The target is a DUF6894 family protein from Methylobacterium, possibly a single domain of it. The binder is a 120-residue nanobody (VHH), numbered sequentially along its chain rather than by an antibody scheme.

Target sequence: MARYFFDVIDGRTISDEVGLDLADLAALRREAMRLLPEIARDEMHNDDRDVQTLAIMVRDEAGQPIYTANLSYAGIWLRS

Starting nanobody: QVQLQESGGGLVQAGGSLRLSCAASGSSSRFYRFDWDRQAPGKQRELVATILGSSGTRYADSVKGRFTISRDNAKNTVYLQMNSLKPEDTAVYYCNARSMSSSDGAAQYWGQGTQVTVSS

The predicted pose of the binder on its target:
């Protein structure tokens, strides 16, 4: 078990000061990849922005970034 | 604007159970994280439980196996089920929530707290 911190990046960094206790790096990857689409779904439902990039940056207890997951979406009007 | 309202606190005998609720009102904001903290008289506030997204959880060692955090995705509501309560669980319990609001300043919101008292 080690503690990992899941910062959310959406134009700014929202730092995680609590963290999750996870068994290994595979579990940390699964958490990041599960969290990211949950945030994106809510963003797309409750925000009228057509373009957005969301990221999760995972840090270890020493504060070192060890994994990042990114998701971008774009809606584009094809008429001027 | 956004307000968090805790409920479900009260007086209970040791070994008993309570279920706290925290409901968000005044906004359709998305909350990607909820925490429950507590503060006993004369002590520093401490984390009790966190839920990140819909299911990523962490608990303080002092409550593991006795407390369960959960959320209702449809209702902007988080719950803390507290079982096997002990006198040392006596505290004011606060919820807080984190949202993705980037344009209007603070992304973190706090409730006013609800008192839990566990008698021996």

The site spans a helix face (target R34, L35, E38, I39, D42, E43), neighboring strands (F6, V8, R12, I14, L20) and the loop from S15 to G19, mixing hydrophobic side chains with many acidic ones. Every structure and outcome here is computed, not measured, so binding is only ever a prediction. Each round mutates the incumbent, the best design so far.

## Round 1: T57I

T57I in CDR2 is predicted to be helpful and joins the incumbent. Threonine and isoleucine both only graze target L20. A nonpolar side chain may suit that neighbor better, but the contacts show no clear cause.

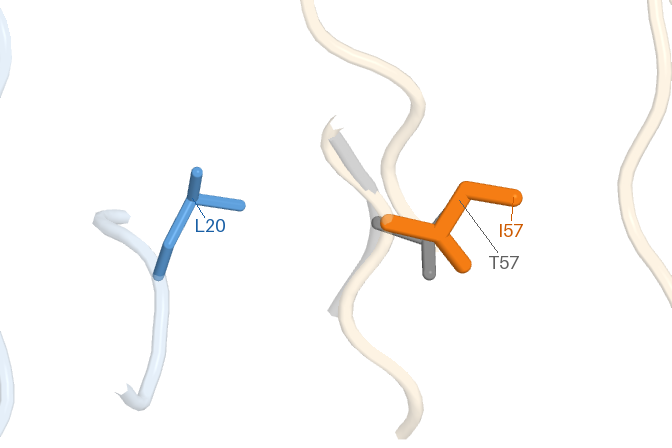
T57I near target L20, with the old side chain gray, the new one orange and target residues blue. Throughout, dashed lines are the polar contacts of just the one model drawn; some don't hold up in repeat predictions, and the text doesn't count them.

## Round 2: L52G, S54N

With L52G and S54N in CDR2, the design is far less likely to bind, by the model, and has no reliable placement. Binder L52 had packed against target F6, L20 and L35, while binder S54 hydrogen-bonded to target E38. Glycine plausibly leaves that hydrophobic patch empty, though either mutation could be responsible.

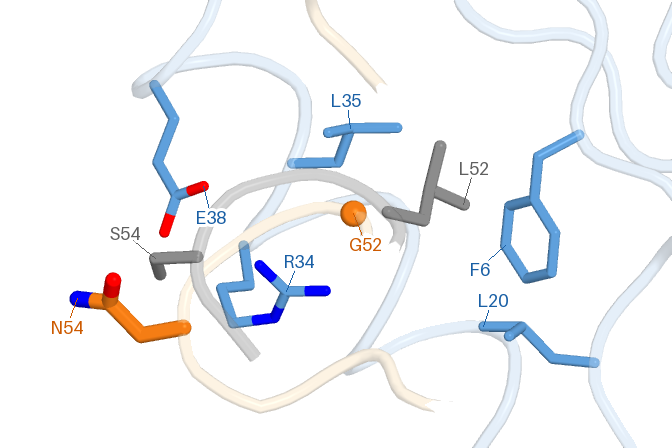
L52G and S54N overlaid on the earlier pose, with target F6, L20, L35 and E38.

## Round 3: G56P

G56P in CDR2 is a large predicted loss, leaving the docking uncertain. The glycine lies lightly against target L20, E31 and R34. Proline adds bulk and restricts the backbone, which may distort the loop.

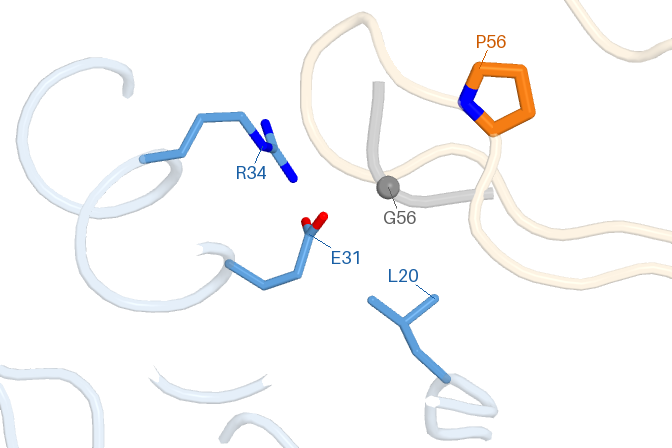
G56P overlaid on the earlier pose, with target L20, E31 and R34.

## Round 4: G56K

G56K ranks far lower, also without a dependable complex. Lysine could in principle pair with target E31, but its failure alongside proline suggests that the position needs glycine's small size or backbone freedom.

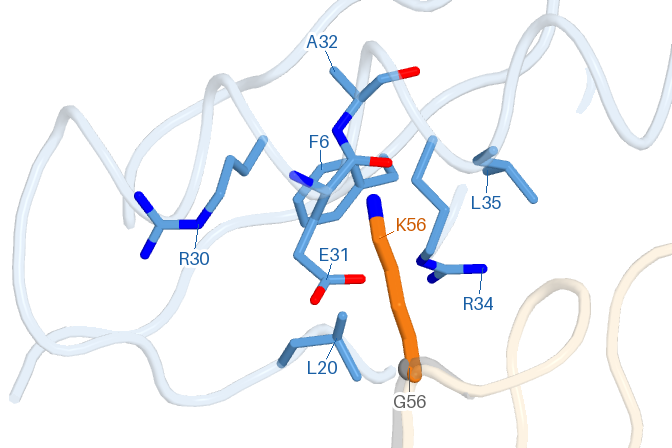
G56K overlaid on the earlier pose, with target L20, E31 and R34.

## Round 5: Y32G, T50S, L52I

Y32G in CDR1, with T50S and L52I in CDR2, scores below the incumbent. Binder position 32 gives up packing on target V8, I14 and I39, and position 50 releases target V18. Binder I52 meets target D16 instead of the hydrophobic patch. The pose shifts: binder R30 gains salt bridges to target D10 and E43, but the binder's R33 and S54 lose target D16 and E38. The new charge pairs apparently cannot cover these losses.

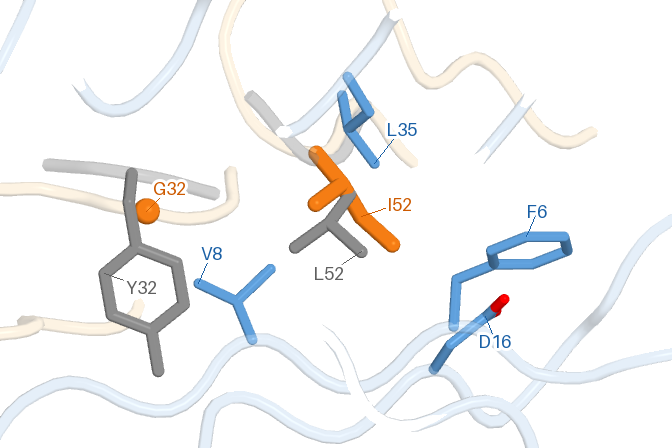
L52I and Y32G, the old binder overlaid on the new pose, with target F6, V8, D16 and L35.

## Round 6: R98K, S101R

The CDR3 pair R98K and S101R is a predicted gain, and both are carried forward. Binder K98 keeps arginine's salt bridge to target E17 and hydrogen bond to the target S15 backbone. Binder R101 forms a salt bridge with target D10 where serine only brushed the surface, though it also nears the positive target R49. The added charge pair is a possible explanation, but neither mutation is isolated.

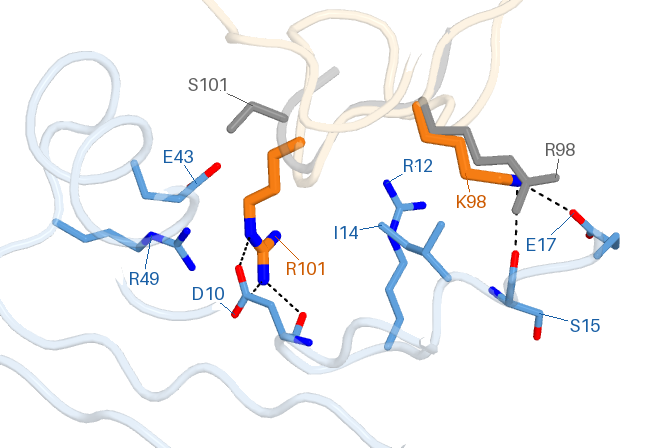
R98K and S101R with target D10, S15, E17 and R49.

## Round 7: G56K

On the updated incumbent, G56K is predicted to be very harmful, and the model cannot settle on a placement. The CDR3 changes evidently do not make lysine acceptable beside target L20, E31 and R34.

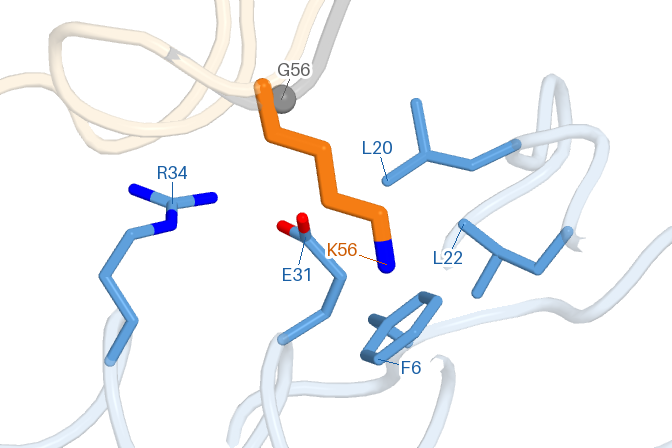
G56K overlaid on the earlier pose, with target L20, E31 and R34.

## Round 8: S29L, L52W, S54A

S29L in CDR1, combined with L52W and S54A, scores far below the incumbent and yields no trustworthy pose. Binder S29 had no stable contact to lose. Tryptophan may overfill leucine's place among target F6, L20 and L35, and alanine lacks the hydroxyl that bonded to target E38. Their shares cannot be separated.

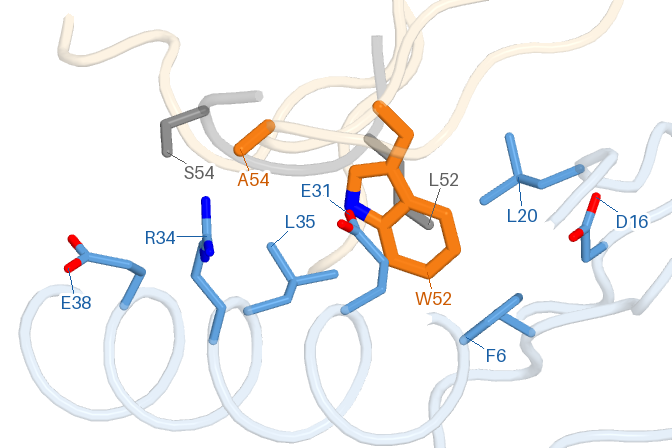
L52W and S54A with target F6, L20, L35 and E38.

## Round 9: R58G

R58G in CDR2 makes binding less likely, by the model. The arginine packed against target R3, L20 and D21 and hydrogen-bonded to the backbone of target V18 and G19; glycine merely brushes L20. Binder R33 picks up target V18 and G19, but binder L52 loses target L20 and binder K98 loses target S15. Arginine's contacts seem worth the like charge of target R3 nearby.

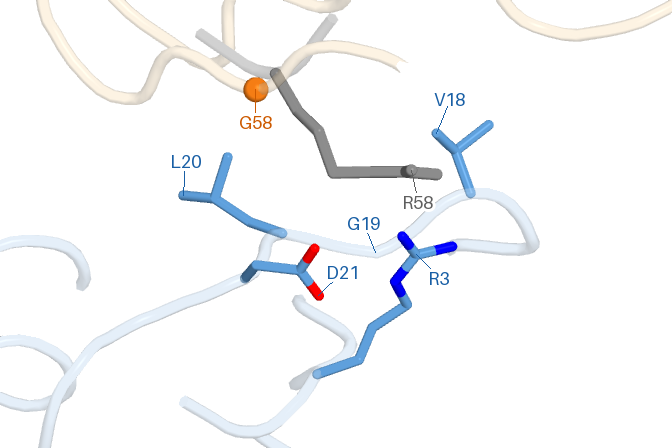
R58G with target R3, V18, G19, L20 and D21.

## Round 10: L52I

L52I alone is a large predicted loss, with no credible docking. Isoleucine is as hydrophobic as leucine but branches nearer the backbone, so the fit to target F6, L20 and L35 probably depends on shape. The contacts do not explain why it fares worse alone than in round 5.

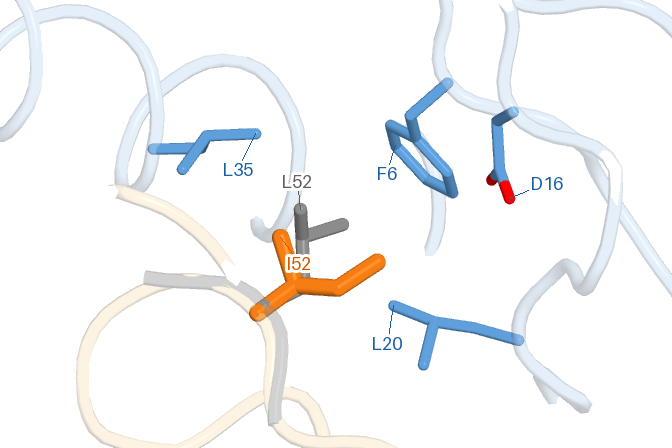
L52I with target F6, D16, L20 and L35.

## Round 11: L52S, S54W

Together, L52S and S54W rank far lower, and the binder's position becomes uncertain. Serine is small and polar for the patch around target L35, while tryptophan puts a large ring where a hydroxyl met target E38. Either could be enough.

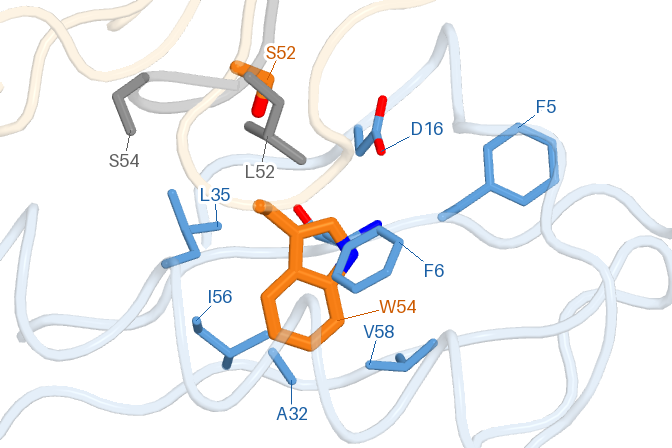
L52S and S54W overlaid on the earlier pose, with target F6, D16 and L35.

## Round 12: Y32F, M100V, A106N

Y32F, with M100V and A106N in CDR3, scores above the incumbent, and all three are kept. Binder F32 retains tyrosine's packing on target V8, I14 and I39, a nonpolar surface with little apparent use for a hydroxyl. Binder V100 drops methionine's contacts with target V8 and I39 but keeps D10, E43 and a backbone hydrogen bond to R12. Binder N106, like alanine, only skims target R12. No new contact accounts for the gain, and no single mutation can be credited.

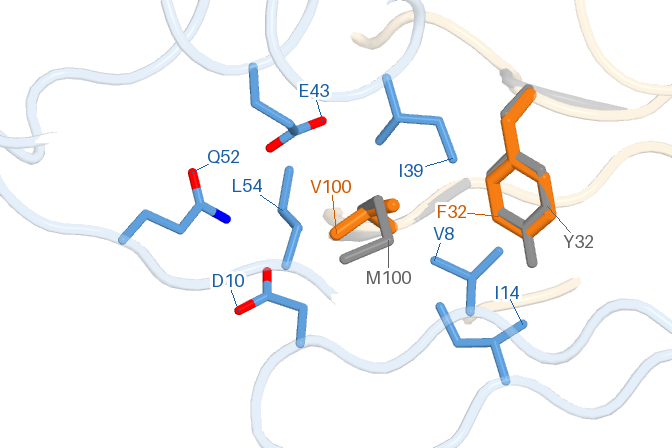
Y32F and M100V with target V8, D10, I14, I39 and E43.

## Round 13: R30E, R33S, K98H

R30E and R33S in CDR1, plus K98H, are predicted to be very harmful, and no convincing complex forms. Binder R30 had rested on target D42, while binder R33 and K98 formed salt bridges with target D16 and E17. Stripping these positive charges and adding a negative one probably suits this acidic surface poorly.

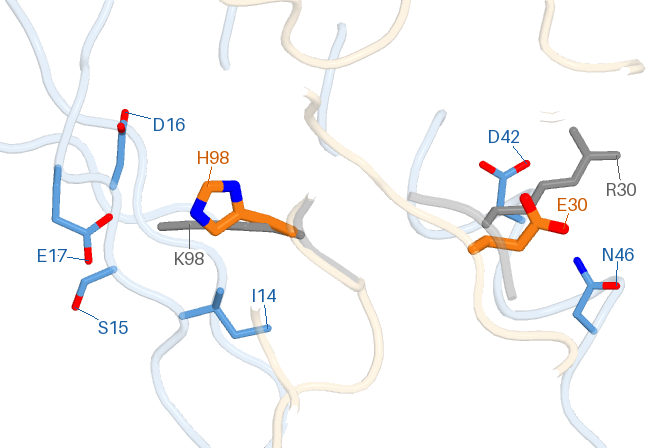
R30E and K98H overlaid on the earlier pose, with target D16, E17 and D42.

## Round 14: R101K

R101K is predicted to be harmless but no better, so arginine stays. Its salt bridges with target D10 and, in this incumbent, D47 give way to glancing contacts with target E43, N46 and D47. Leaving target R49 behind may offset that loss.

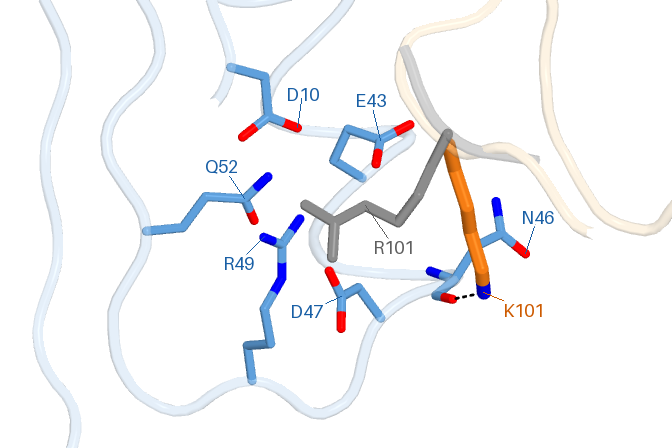
R101K with target D10, E43, N46, D47 and R49.

## Round 15: R101Y

R101Y ranks about level with the incumbent and is not adopted. Tyrosine has no charge and only grazes target E43. Arginine's salt bridges therefore look dispensable here, which weakens them as an explanation for round 6.

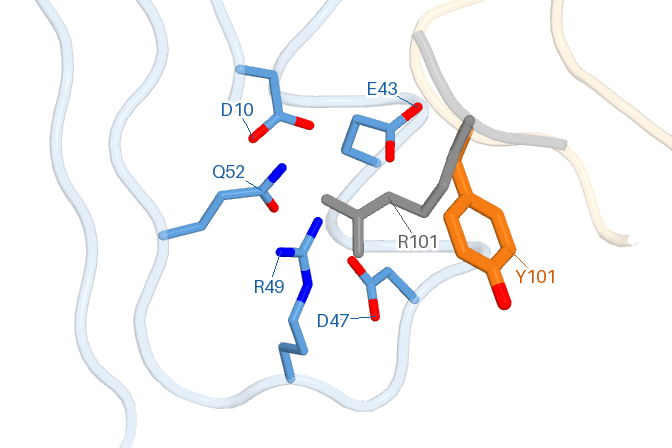
R101Y with target D10, E43, D47 and R49.

## Round 16: F32R, R58F, R101L

A large predicted loss follows F32R, R58F and R101L, with no reliable pose. F32R brings a charge to hydrophobic target V8, I14 and I39, and R58F removes side-chain hydrogen bonding to the target V18 and G19 backbone. These are likelier causes than R101L, given that position's tolerance.

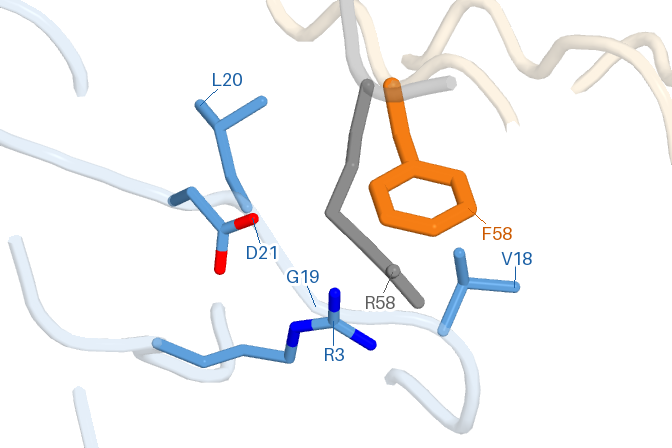
R58F with target R3, V18, G19, L20 and D21.

## Round 17: I57V

I57V scores about the same, and isoleucine remains. Both side chains make only slight contact with target L20. Either branched nonpolar residue appears adequate.

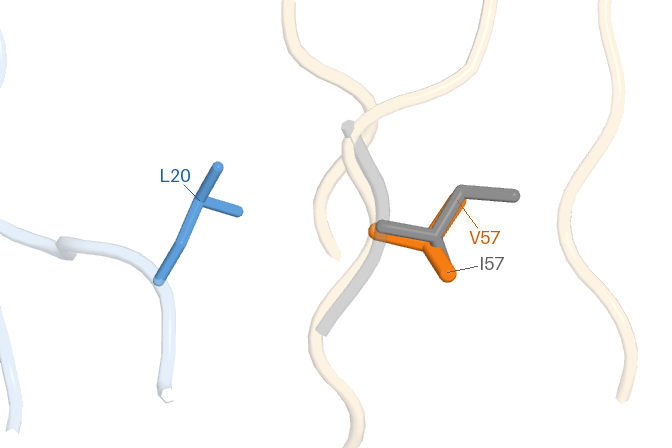
I57V beside target L20.

## Round 18: D35F

By the model, D35F at the end of CDR1 is much less likely to bind. Phenylalanine packs on target V18, which aspartate only brushed, but binder L47 and T50 lose their hold on that valine, and binder R58 loses its bond to the target G19 backbone. The ring seems to displace more useful contacts than it supplies.

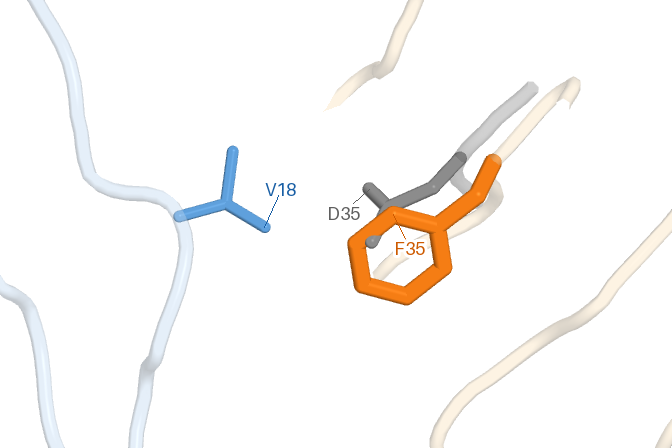
D35F beside target V18.

## Round 19: L52F, G56L, K98R

L52F, G56L and K98R rank far lower. Binder F52 contacts target D16 and L20, forfeiting F6, L35 and the backbone bond to R34. Binder L56 packs on target L20 and E31, and binder R98 keeps target S15 and E17 but not I14. Binder R58 gains a salt bridge to target D21 while losing G19. Crowding in CDR2 is the likely problem, since the starting design already tolerates R98.

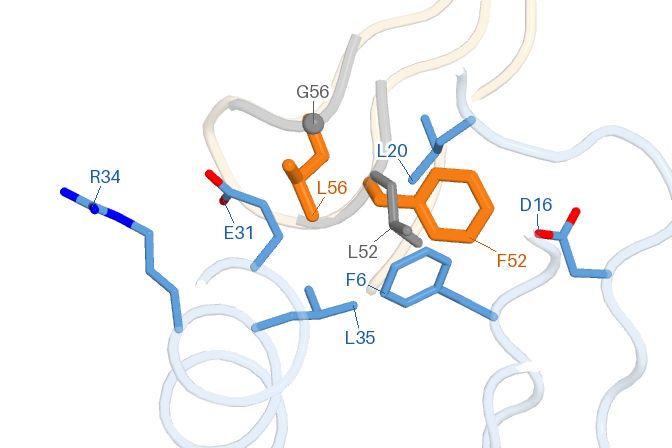
L52F and G56L with target F6, D16, L20, E31 and L35.

## What the target wants

The best design is the one from round 12, carrying Y32F, T57I, R98K, M100V, S101R and A106N. It ranks far higher than the start, with a confidently predicted interface.

Final nanobody: QVQLQESGGGLVQAGGSLRLSCAASGSSSRFFRFDWDRQAPGKQRELVATILGSSGIRYADSVKGRFTISRDNAKNTVYLQMNSLKPEDTAVYYCNAKSVRSSDGNAQYWGQGTQVTVSS

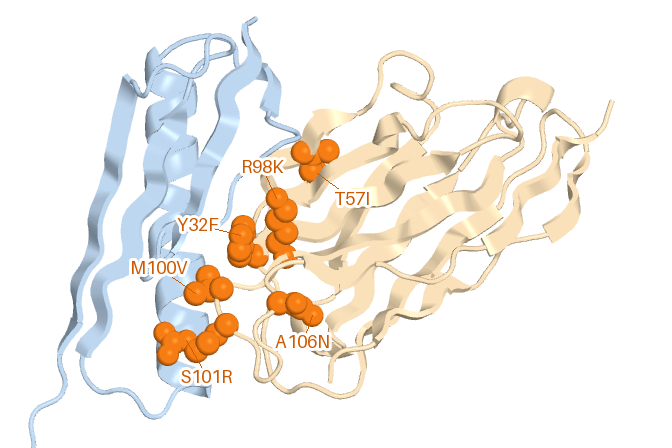
The final complex, target pale blue and binder pale orange, with side chains that differ from the start as orange spheres.

The predictions favor leucine at binder position 52, against target F6, L20 and L35, and glycine at 56. Every variant changing either ranks lower. They also favor binder R58 along the target V18 and G19 backbone, and isoleucine or valine at 57.

With less certainty, because these positions change only in combination, they favor an aromatic ring at binder 32 over target V8, I14 and I39, binder S54 facing target E38, and positive binder residues at 30, 33 and 98 facing target D42, D16 and E17. Binder position 101 accepts arginine, lysine or tyrosine about equally.

The changes to avoid, by the model, are reshaping binder 52, adding a side chain at 56, removing the one at 58, stripping the positive charges together, and wedging a ring into 35, where binder L47 and T50 already hold target V18.